# Side-chain edits in a minibinder against the regulator TrmB

A glutamine capable of both donating and accepting hydrogen bonds marks one end of a largely helical site on TrmB, a bacterial transcriptional regulator. A 78-residue minibinder was edited against this site. All structures and binding effects here were computed and would need experimental confirmation.

Target: MAKKQLQLEAKLFKGFSDQSRLAILEVILDSPKTVSEIVKVTKLSQPNTSTHLACLLDCGLVRKEKRGREVLYQISVTEIKNIIQQARKILSNHSKEIYNCTRY

Starting binder: SNSDLSPEERRRYNADMVQQYRYDIILELKKGRPRLAVELFEIMRDLYRDAPEFGEAARIAREAFRENGAAEYLPYVQ

Predicted complex (target, then binder):
């Protein structure tokens, strides 16, 4: 019945599951940023950052916004921001259990 | 930061970056990921459209779309 829905949900969460992509999402959580600004904060190389941004754009987690001659990247919708914020909340209460989990 | 580079250092940096994007676009095409290749092309264009090396890199990238069975994506990489 819900196999297609579960596949989509799994795909959505897989989009979040890379540490570099999470670092990018955290940098842009509160405001849009250019590639250069993201590179400066994350310390990822520009090509690596761009590859992850391409993935995030393709999955719909991030969108582009032009501001003058610059392109800014931002989280595509508020609900995605809320997922990241709720993950932080979960970790504030459960980080020891997550840190000690040997399955991941 | 990039703001500390001389004009000549910035030109070389930009040229190197354009070549790196061209390489990465082709790599994603060879992996069968043309949608990611389009996104990378758009990022390269957004950052480096005015760089002297862009035109040749874009031409090579577009040919790679054709060579790797991704010609349907050419409208998105003009």
């Amino acid at each position: 019945m819900a196999k297609k829905q579960l596949q989509l949900e799994a795909k959505l969460f897989k989009g979040f599951s890379d540490q570099s992509r999470l670092a990018i999402l955290e940098v842009i959580l509160d405001s849009p940023k250019t590639v250069s600004e993201i590179v400066k904060v994350t310390k990822l190389s520009q090509p690596n950052t761009s590859t992850h941004l391409a993935c995030l754009l393709d999955c719909g987690l991030v969108r582009k916004e032009k501001r003058g001659r610059e392109v800014l990247y931002q989280i595509s919708v508020t609900e995605i921001k809320n997922i990241i914020q709720q993950a932080r909340k979960i970790l504030s209460n459960h980080s020891k259990e997550i840190y000690n989990c040997t399955r991941y | 930061s990039n703001s500390d580079l001389s004009p000549e250092e910035r030109r070389r940096y930009n040229a190197d970056m354009v070549q790196q994007y061209r390489y990465d676009i082709i790599l994603e095409l060879k992996k069968g990921r043309p949608r990611l290749a389009v996104e990378l092309f758009e990022i390269m264009r957004d950052l480096y459209r005015d760089a002297p090396e862009f035109g040749e890199a874009a031409r090579i990238a577009r040919e790679a779309f054709r060579e790797n069975g991704a010609a349907e994506y050419l409208p998105y990489v003009q």

Binder helix 1 lay against target Q46, P47 and S50, while helix 2 ran across target A54 and D58 and reached K64 and V71 on the strands. Each design was compared with the parent sequence, meaning the best one up to that point.

## Helix 1 and the periphery

The first design, A61→I + Y76→E, changed binder residues in helix 3 and a loop, neither in steady contact with the target. There was reason to expect much stronger binding, and both edits were kept. The new residues also stayed clear of the target, but binder I43 gained packing against target L53 and A54, and binder R45 approached the like-charged target K64. An indirect effect on the fold is plausible, though neither edit was isolated.

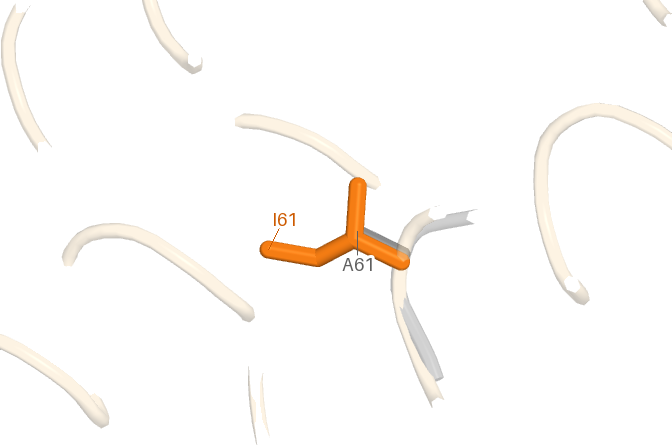
A61→I, with no target residue near enough to draw; close-ups show old side chains in gray, new ones in orange and target residues in blue. Dashes in these pictures mark polar contacts in a single prediction; the text follows the consensus of the predictions, so the two can differ.

Y21→H replaced a helix 1 tyrosine that hydrogen-bonded to target Q46 and S50 and rested against S50. The variant was predicted to lose affinity. Histidine kept the S50 contacts but lost the Q46 bond, probably because it is shorter.

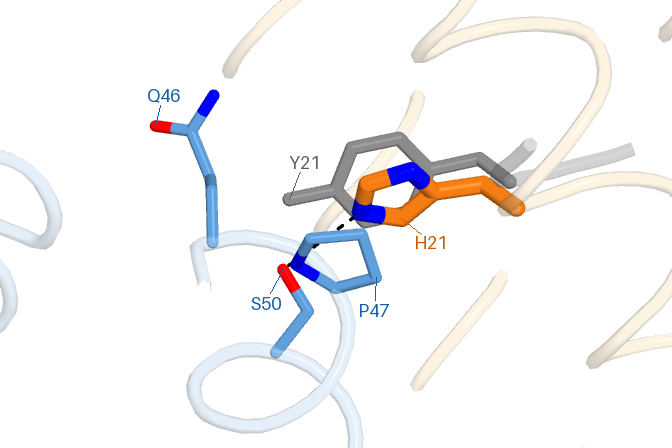
Y21→H with target Q46, P47 and S50.

E28→Q removed a helix 1 charge that had no consistent target contact. It made for an essentially unchanged binder in the prediction and was not adopted. The glutamine likewise found no partner, suggesting that this charge mattered little.

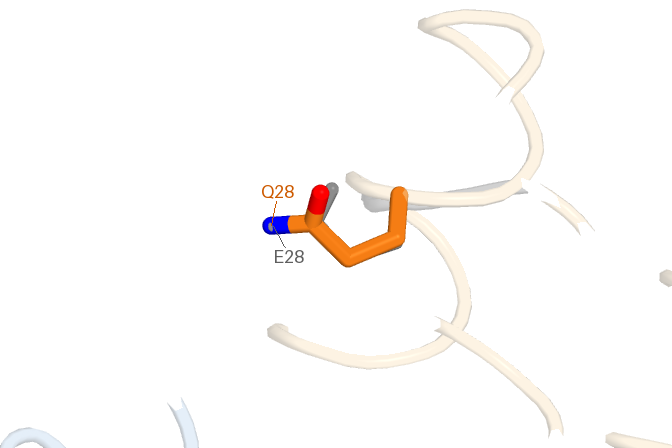
E28→Q, with no target residue near enough to draw.

## The two helices along the central face

Y21→T + L36→I + L47→H altered the same tyrosine and two helix 2 leucines: L36, which lay against target A54, C55 and D58, and L47, which touched target V35. Computed affinity declined steeply from that of the parent sequence. The variant could not be placed reliably on the target. Threonine's short reach may have contributed, but the edits could not be separated.

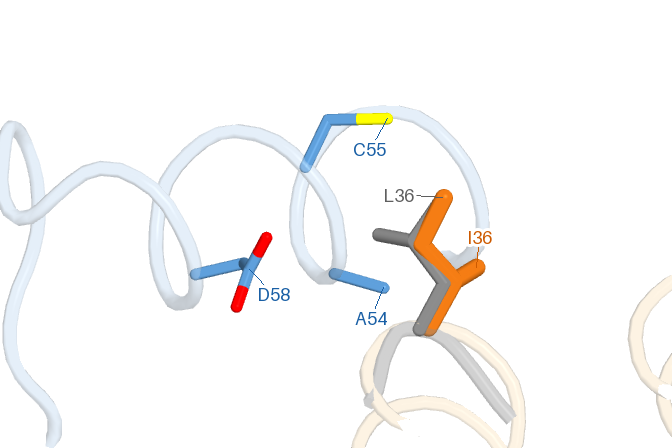
L36→I, laid onto the parent's pose, with target A54, C55 and D58.

L36→V alone shortened the side chain facing target A54, C55 and D58. It produced tighter modelled binding and was carried forward. Valine touched the same residues, so the contacts did not explain the gain; a smaller side chain may simply have fitted more easily.

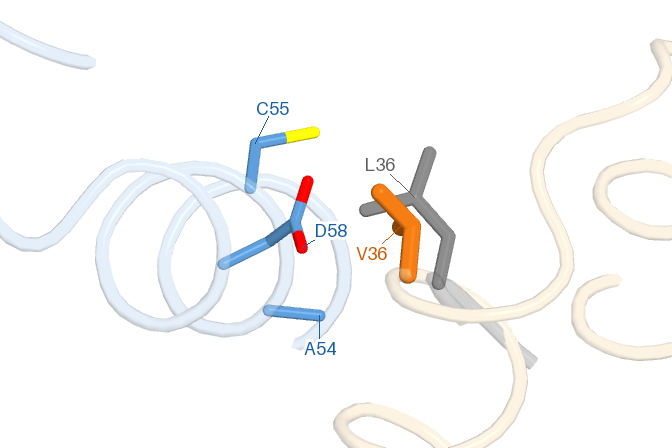
L36→V with target A54, C55 and D58.

E39→I + I43→N changed two helix 2 residues, with E39 lying against target A54 and L57, and I43 against S50, L53 and A54. With these swapped in, the binder was predicted to end up far weaker. No dependable pose emerged. Burying a polar amide against a mostly nonpolar patch could be costly, although I39 may have shared the blame.

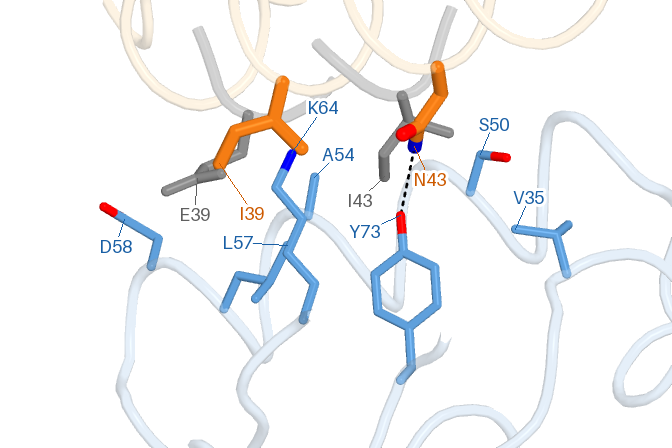
E39→I + I43→N with target residues including S50, A54 and L57.

M17→H + L40→I edited a helix 1 methionine touching target P47 and a helix 2 leucine touching S50 and A54. Weaker binding was expected. H17 gained a hydrogen bond to target Q46 while binder Y21 lost its own, and I40 traded target S50 for T51. Binder I43 also left target L53. The new bond apparently did not repay these rearrangements.

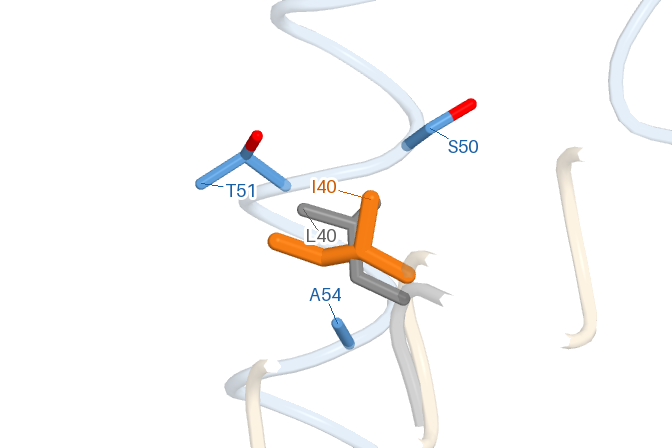
L40→I with target S50, T51 and A54.

E28→Q + E39→L + Y73→F combined edits to E28, now grazing target T51, to E39, against target A54 and L57, and to a loop tyrosine away from the interface. The variant was predicted to gain affinity and became the parent sequence. L39 kept the glutamate's contacts and added target D58, though binder L40 left A54. Leucine plausibly suited this nonpolar patch and removed a negative charge near D58. E28→Q had been neutral earlier, but E39→L and Y73→F were never tested apart.

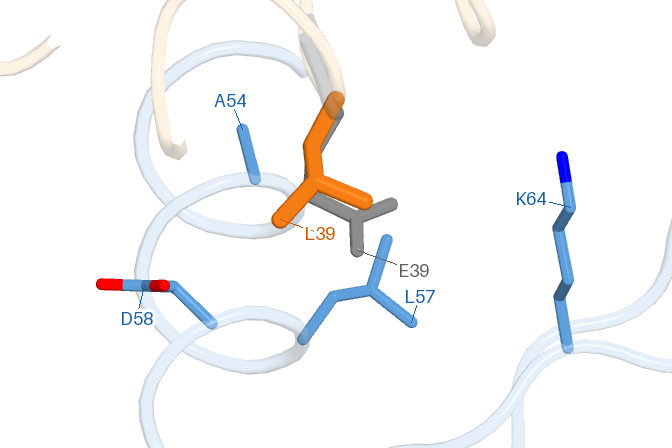
E39→L with target A54, L57, D58 and K64.

## The charged edges

M17→L + D46→R replaced the methionine on target P47 and a helix 2 aspartate that formed a salt bridge with target K64 and touched V71. In the model, the pair made for a far worse binder. L17 still touched P47. R46 kept V71 and bonded to the backbone of target G68, but lost the salt bridge and sat near target K66, while binder I43 lost L53 and A54. Charge reversal beside these lysines was the likelier cause, though it was not isolated.

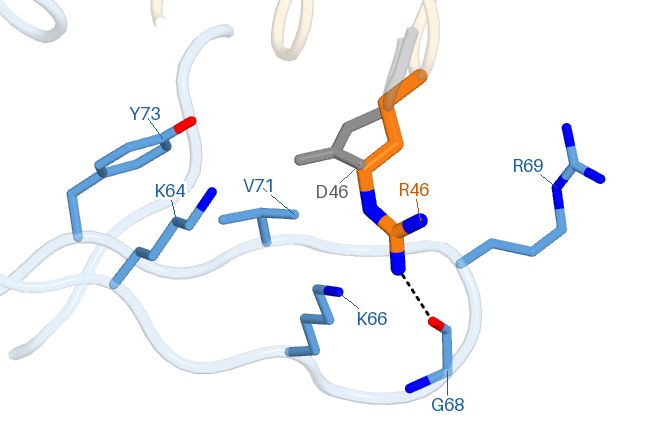
D46→R with target residues including K64, K66, G68 and V71.

R35→K edited the helix 2 arginine that lay against target D58 and formed a salt bridge with it. Predicted affinity showed no real departure from the parent sequence. Lysine kept the bridge without the packing, which therefore seemed dispensable.

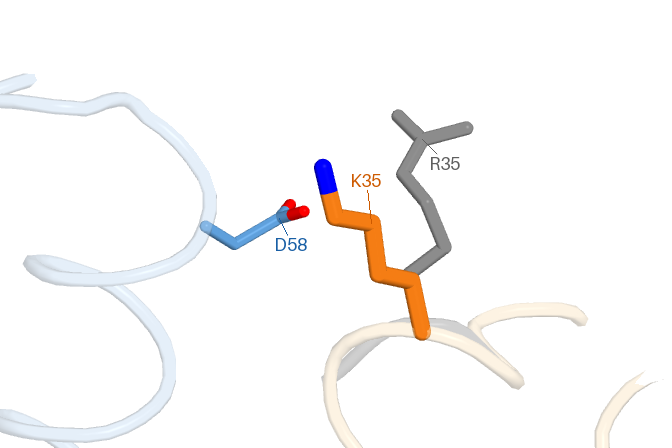
R35→K with target D58.

R35→Q removed the charge from that same D58 partner. This produced practically unaltered binding in the computation. Glutamine only brushed D58, so the bridge itself appeared to add little, as is common for solvent-exposed ion pairs. R35 was retained.

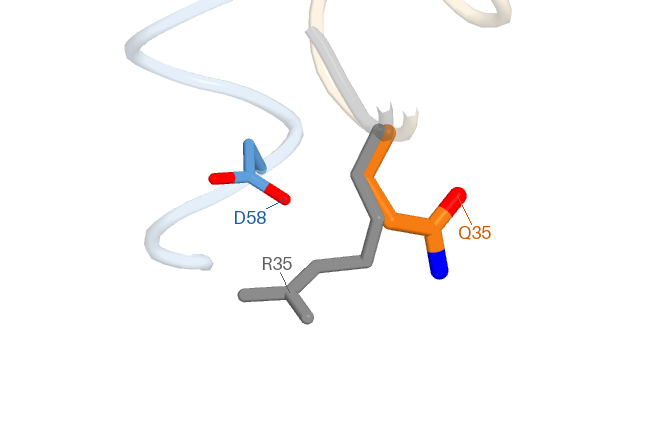
R35→Q with target D58.

## The surface around target Q46 and S50

Y21→A + R35→E + I43→L changed the tyrosine on target Q46, P47 and S50, the arginine on D58, and the isoleucine on S50, L53 and A54. With these edits the binder ended up much weaker by prediction. Its placement was uncertain. Loss of the ring, repulsion from D58 and altered central packing were all possible causes.

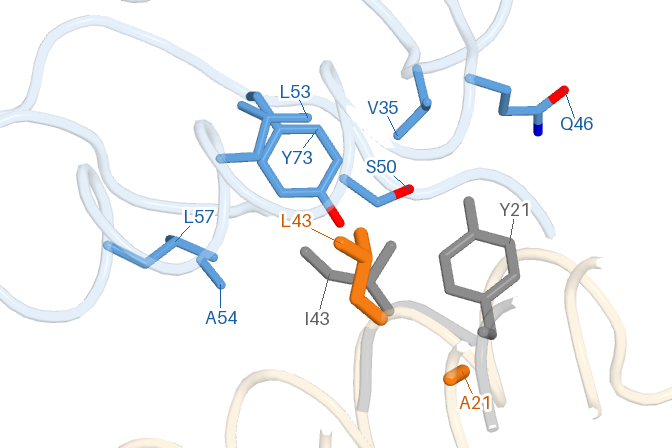
Y21→A + I43→L with target residues including Q46, S50, L53 and A54.

Y21→F removed only the hydroxyl from the side chain bonded to target Q46 and S50. There was reason to expect weaker binding. Phenylalanine still rested on S50 but lost the hydrogen bonds and the P47 contact. Together with the histidine result, this suggested that the position needed both tyrosine's length and its polar tip.

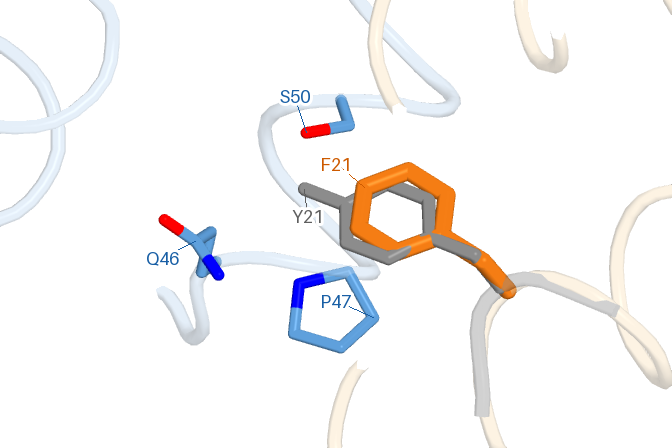
Y21→F with target Q46, P47 and S50.

D24→E + L40→K + L47→D edited helix 1 D24, which skimmed target P47 and T51, L40, which lay on S50, and L47, which skimmed Q46 and S50. The variant was predicted to lose much of its affinity. No trustworthy complex resulted. Replacing leucines with charged residues may have disrupted the interface or the binder's own packing.

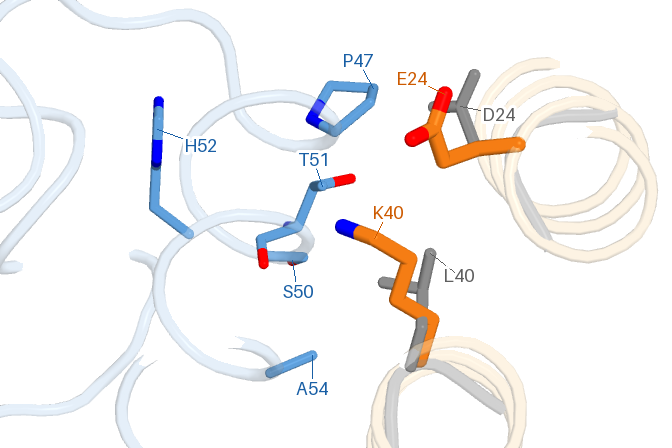
D24→E + L40→K, laid onto the parent's pose, with target P47, S50, T51, H52 and A54.

D24→N + E42→F + I43→H changed that lightly engaged aspartate, a helix 2 glutamate paired with target K64, and the isoleucine on S50, L53 and A54. These made for a much poorer modelled binder. The pose was again unresolved. Phenylalanine cannot form the salt bridge, and histidine probably fitted the central patch badly, but no single edit could be blamed.

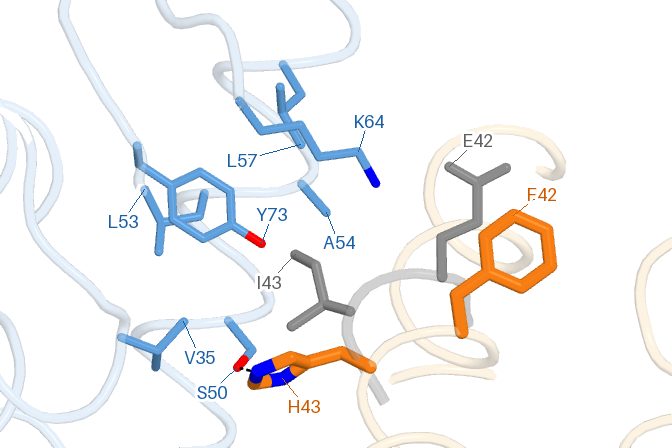
E42→F + I43→H with target residues including S50, L53, A54 and K64.

Q20→H + R35→L replaced a helix 1 glutamine resting on target P47 and the arginine paired with D58. Computed affinity fell far below that of the parent sequence. H20 still touched P47, and L35 hardly reached D58. Since R35→Q had been tolerated, the lost bridge was an unlikely explanation, and the contacts did not reveal whether histidine or leucine was responsible.

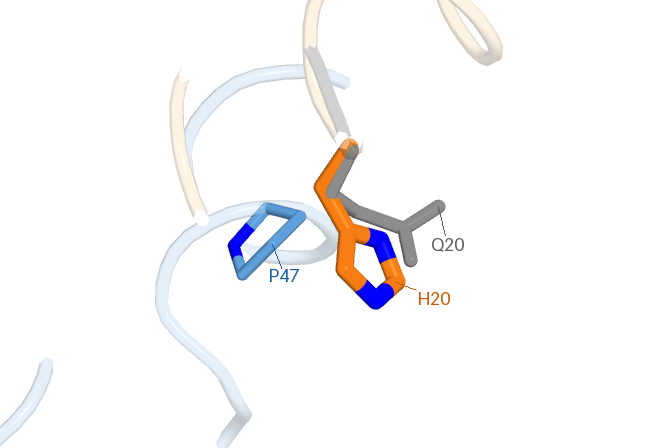
Q20→H with target P47.

R35→Q + L47→F again removed the D58 bridge and enlarged the leucine that skimmed target Q46 and S50. The predicted result was far weaker binding. F47 packed against target V35 and Q46, but binder I43 lost L53 and A54. Because R35→Q alone had been neutral, the phenylalanine was the probable cause, perhaps by wedging helix 2 away from the target.

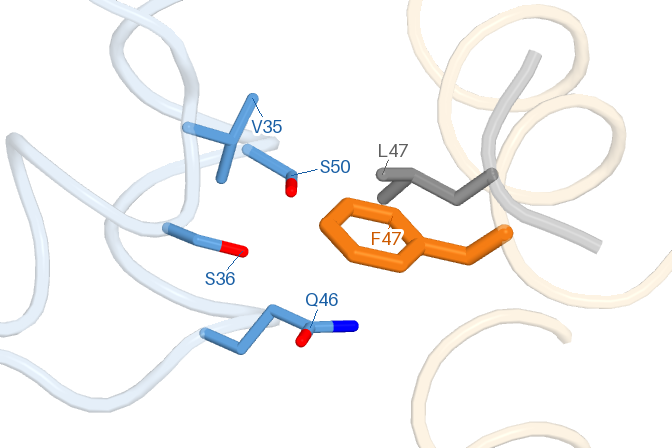
L47→F with target V35, S36, Q46 and S50.

## The interface as a whole

The best design carried E28→Q + L36→V + E39→L + A61→I + Y73→F + Y76→E. It was predicted to bind far better than the starting sequence, with a confidently modelled interface.

Final binder: SNSDLSPEERRRYNADMVQQYRYDIILQLKKGRPRVAVLLFEIMRDLYRDAPEFGEAARIIREAFRENGAAEFLPEVQ

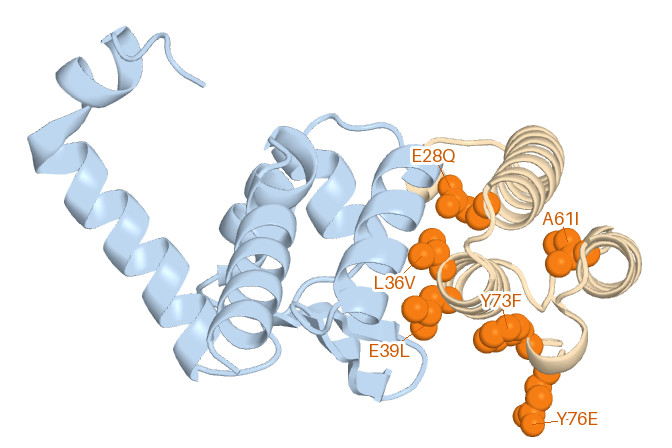
The final complex, with the target in pale blue, the binder in pale orange and side chains differing from the start as orange spheres.

The predictions favored a binder with tyrosine at position 21, hydrogen-bonding to target Q46 and S50, supported by Y48 on Q46 and by M17 and Q20 on P47. Along the central face they favored aliphatic side chains: valine over leucine at 36 and, on evidence from combined edits, leucine at 39 and 40 and isoleucine at 43. Acidic residues at binder positions 42 and 46 appeared to suit target K64, whereas position 35 accepted arginine, lysine or glutamine. The largest gain came from edits outside the interface, so the supporting fold also deserves attention.

The predictions argued against shortening binder Y21 or removing its hydroxyl, and against a bulky ring at 47. Less directly, they disfavored polar or charged replacements at 40, 43 and 47, and a positive charge at 46 facing the target's lysines.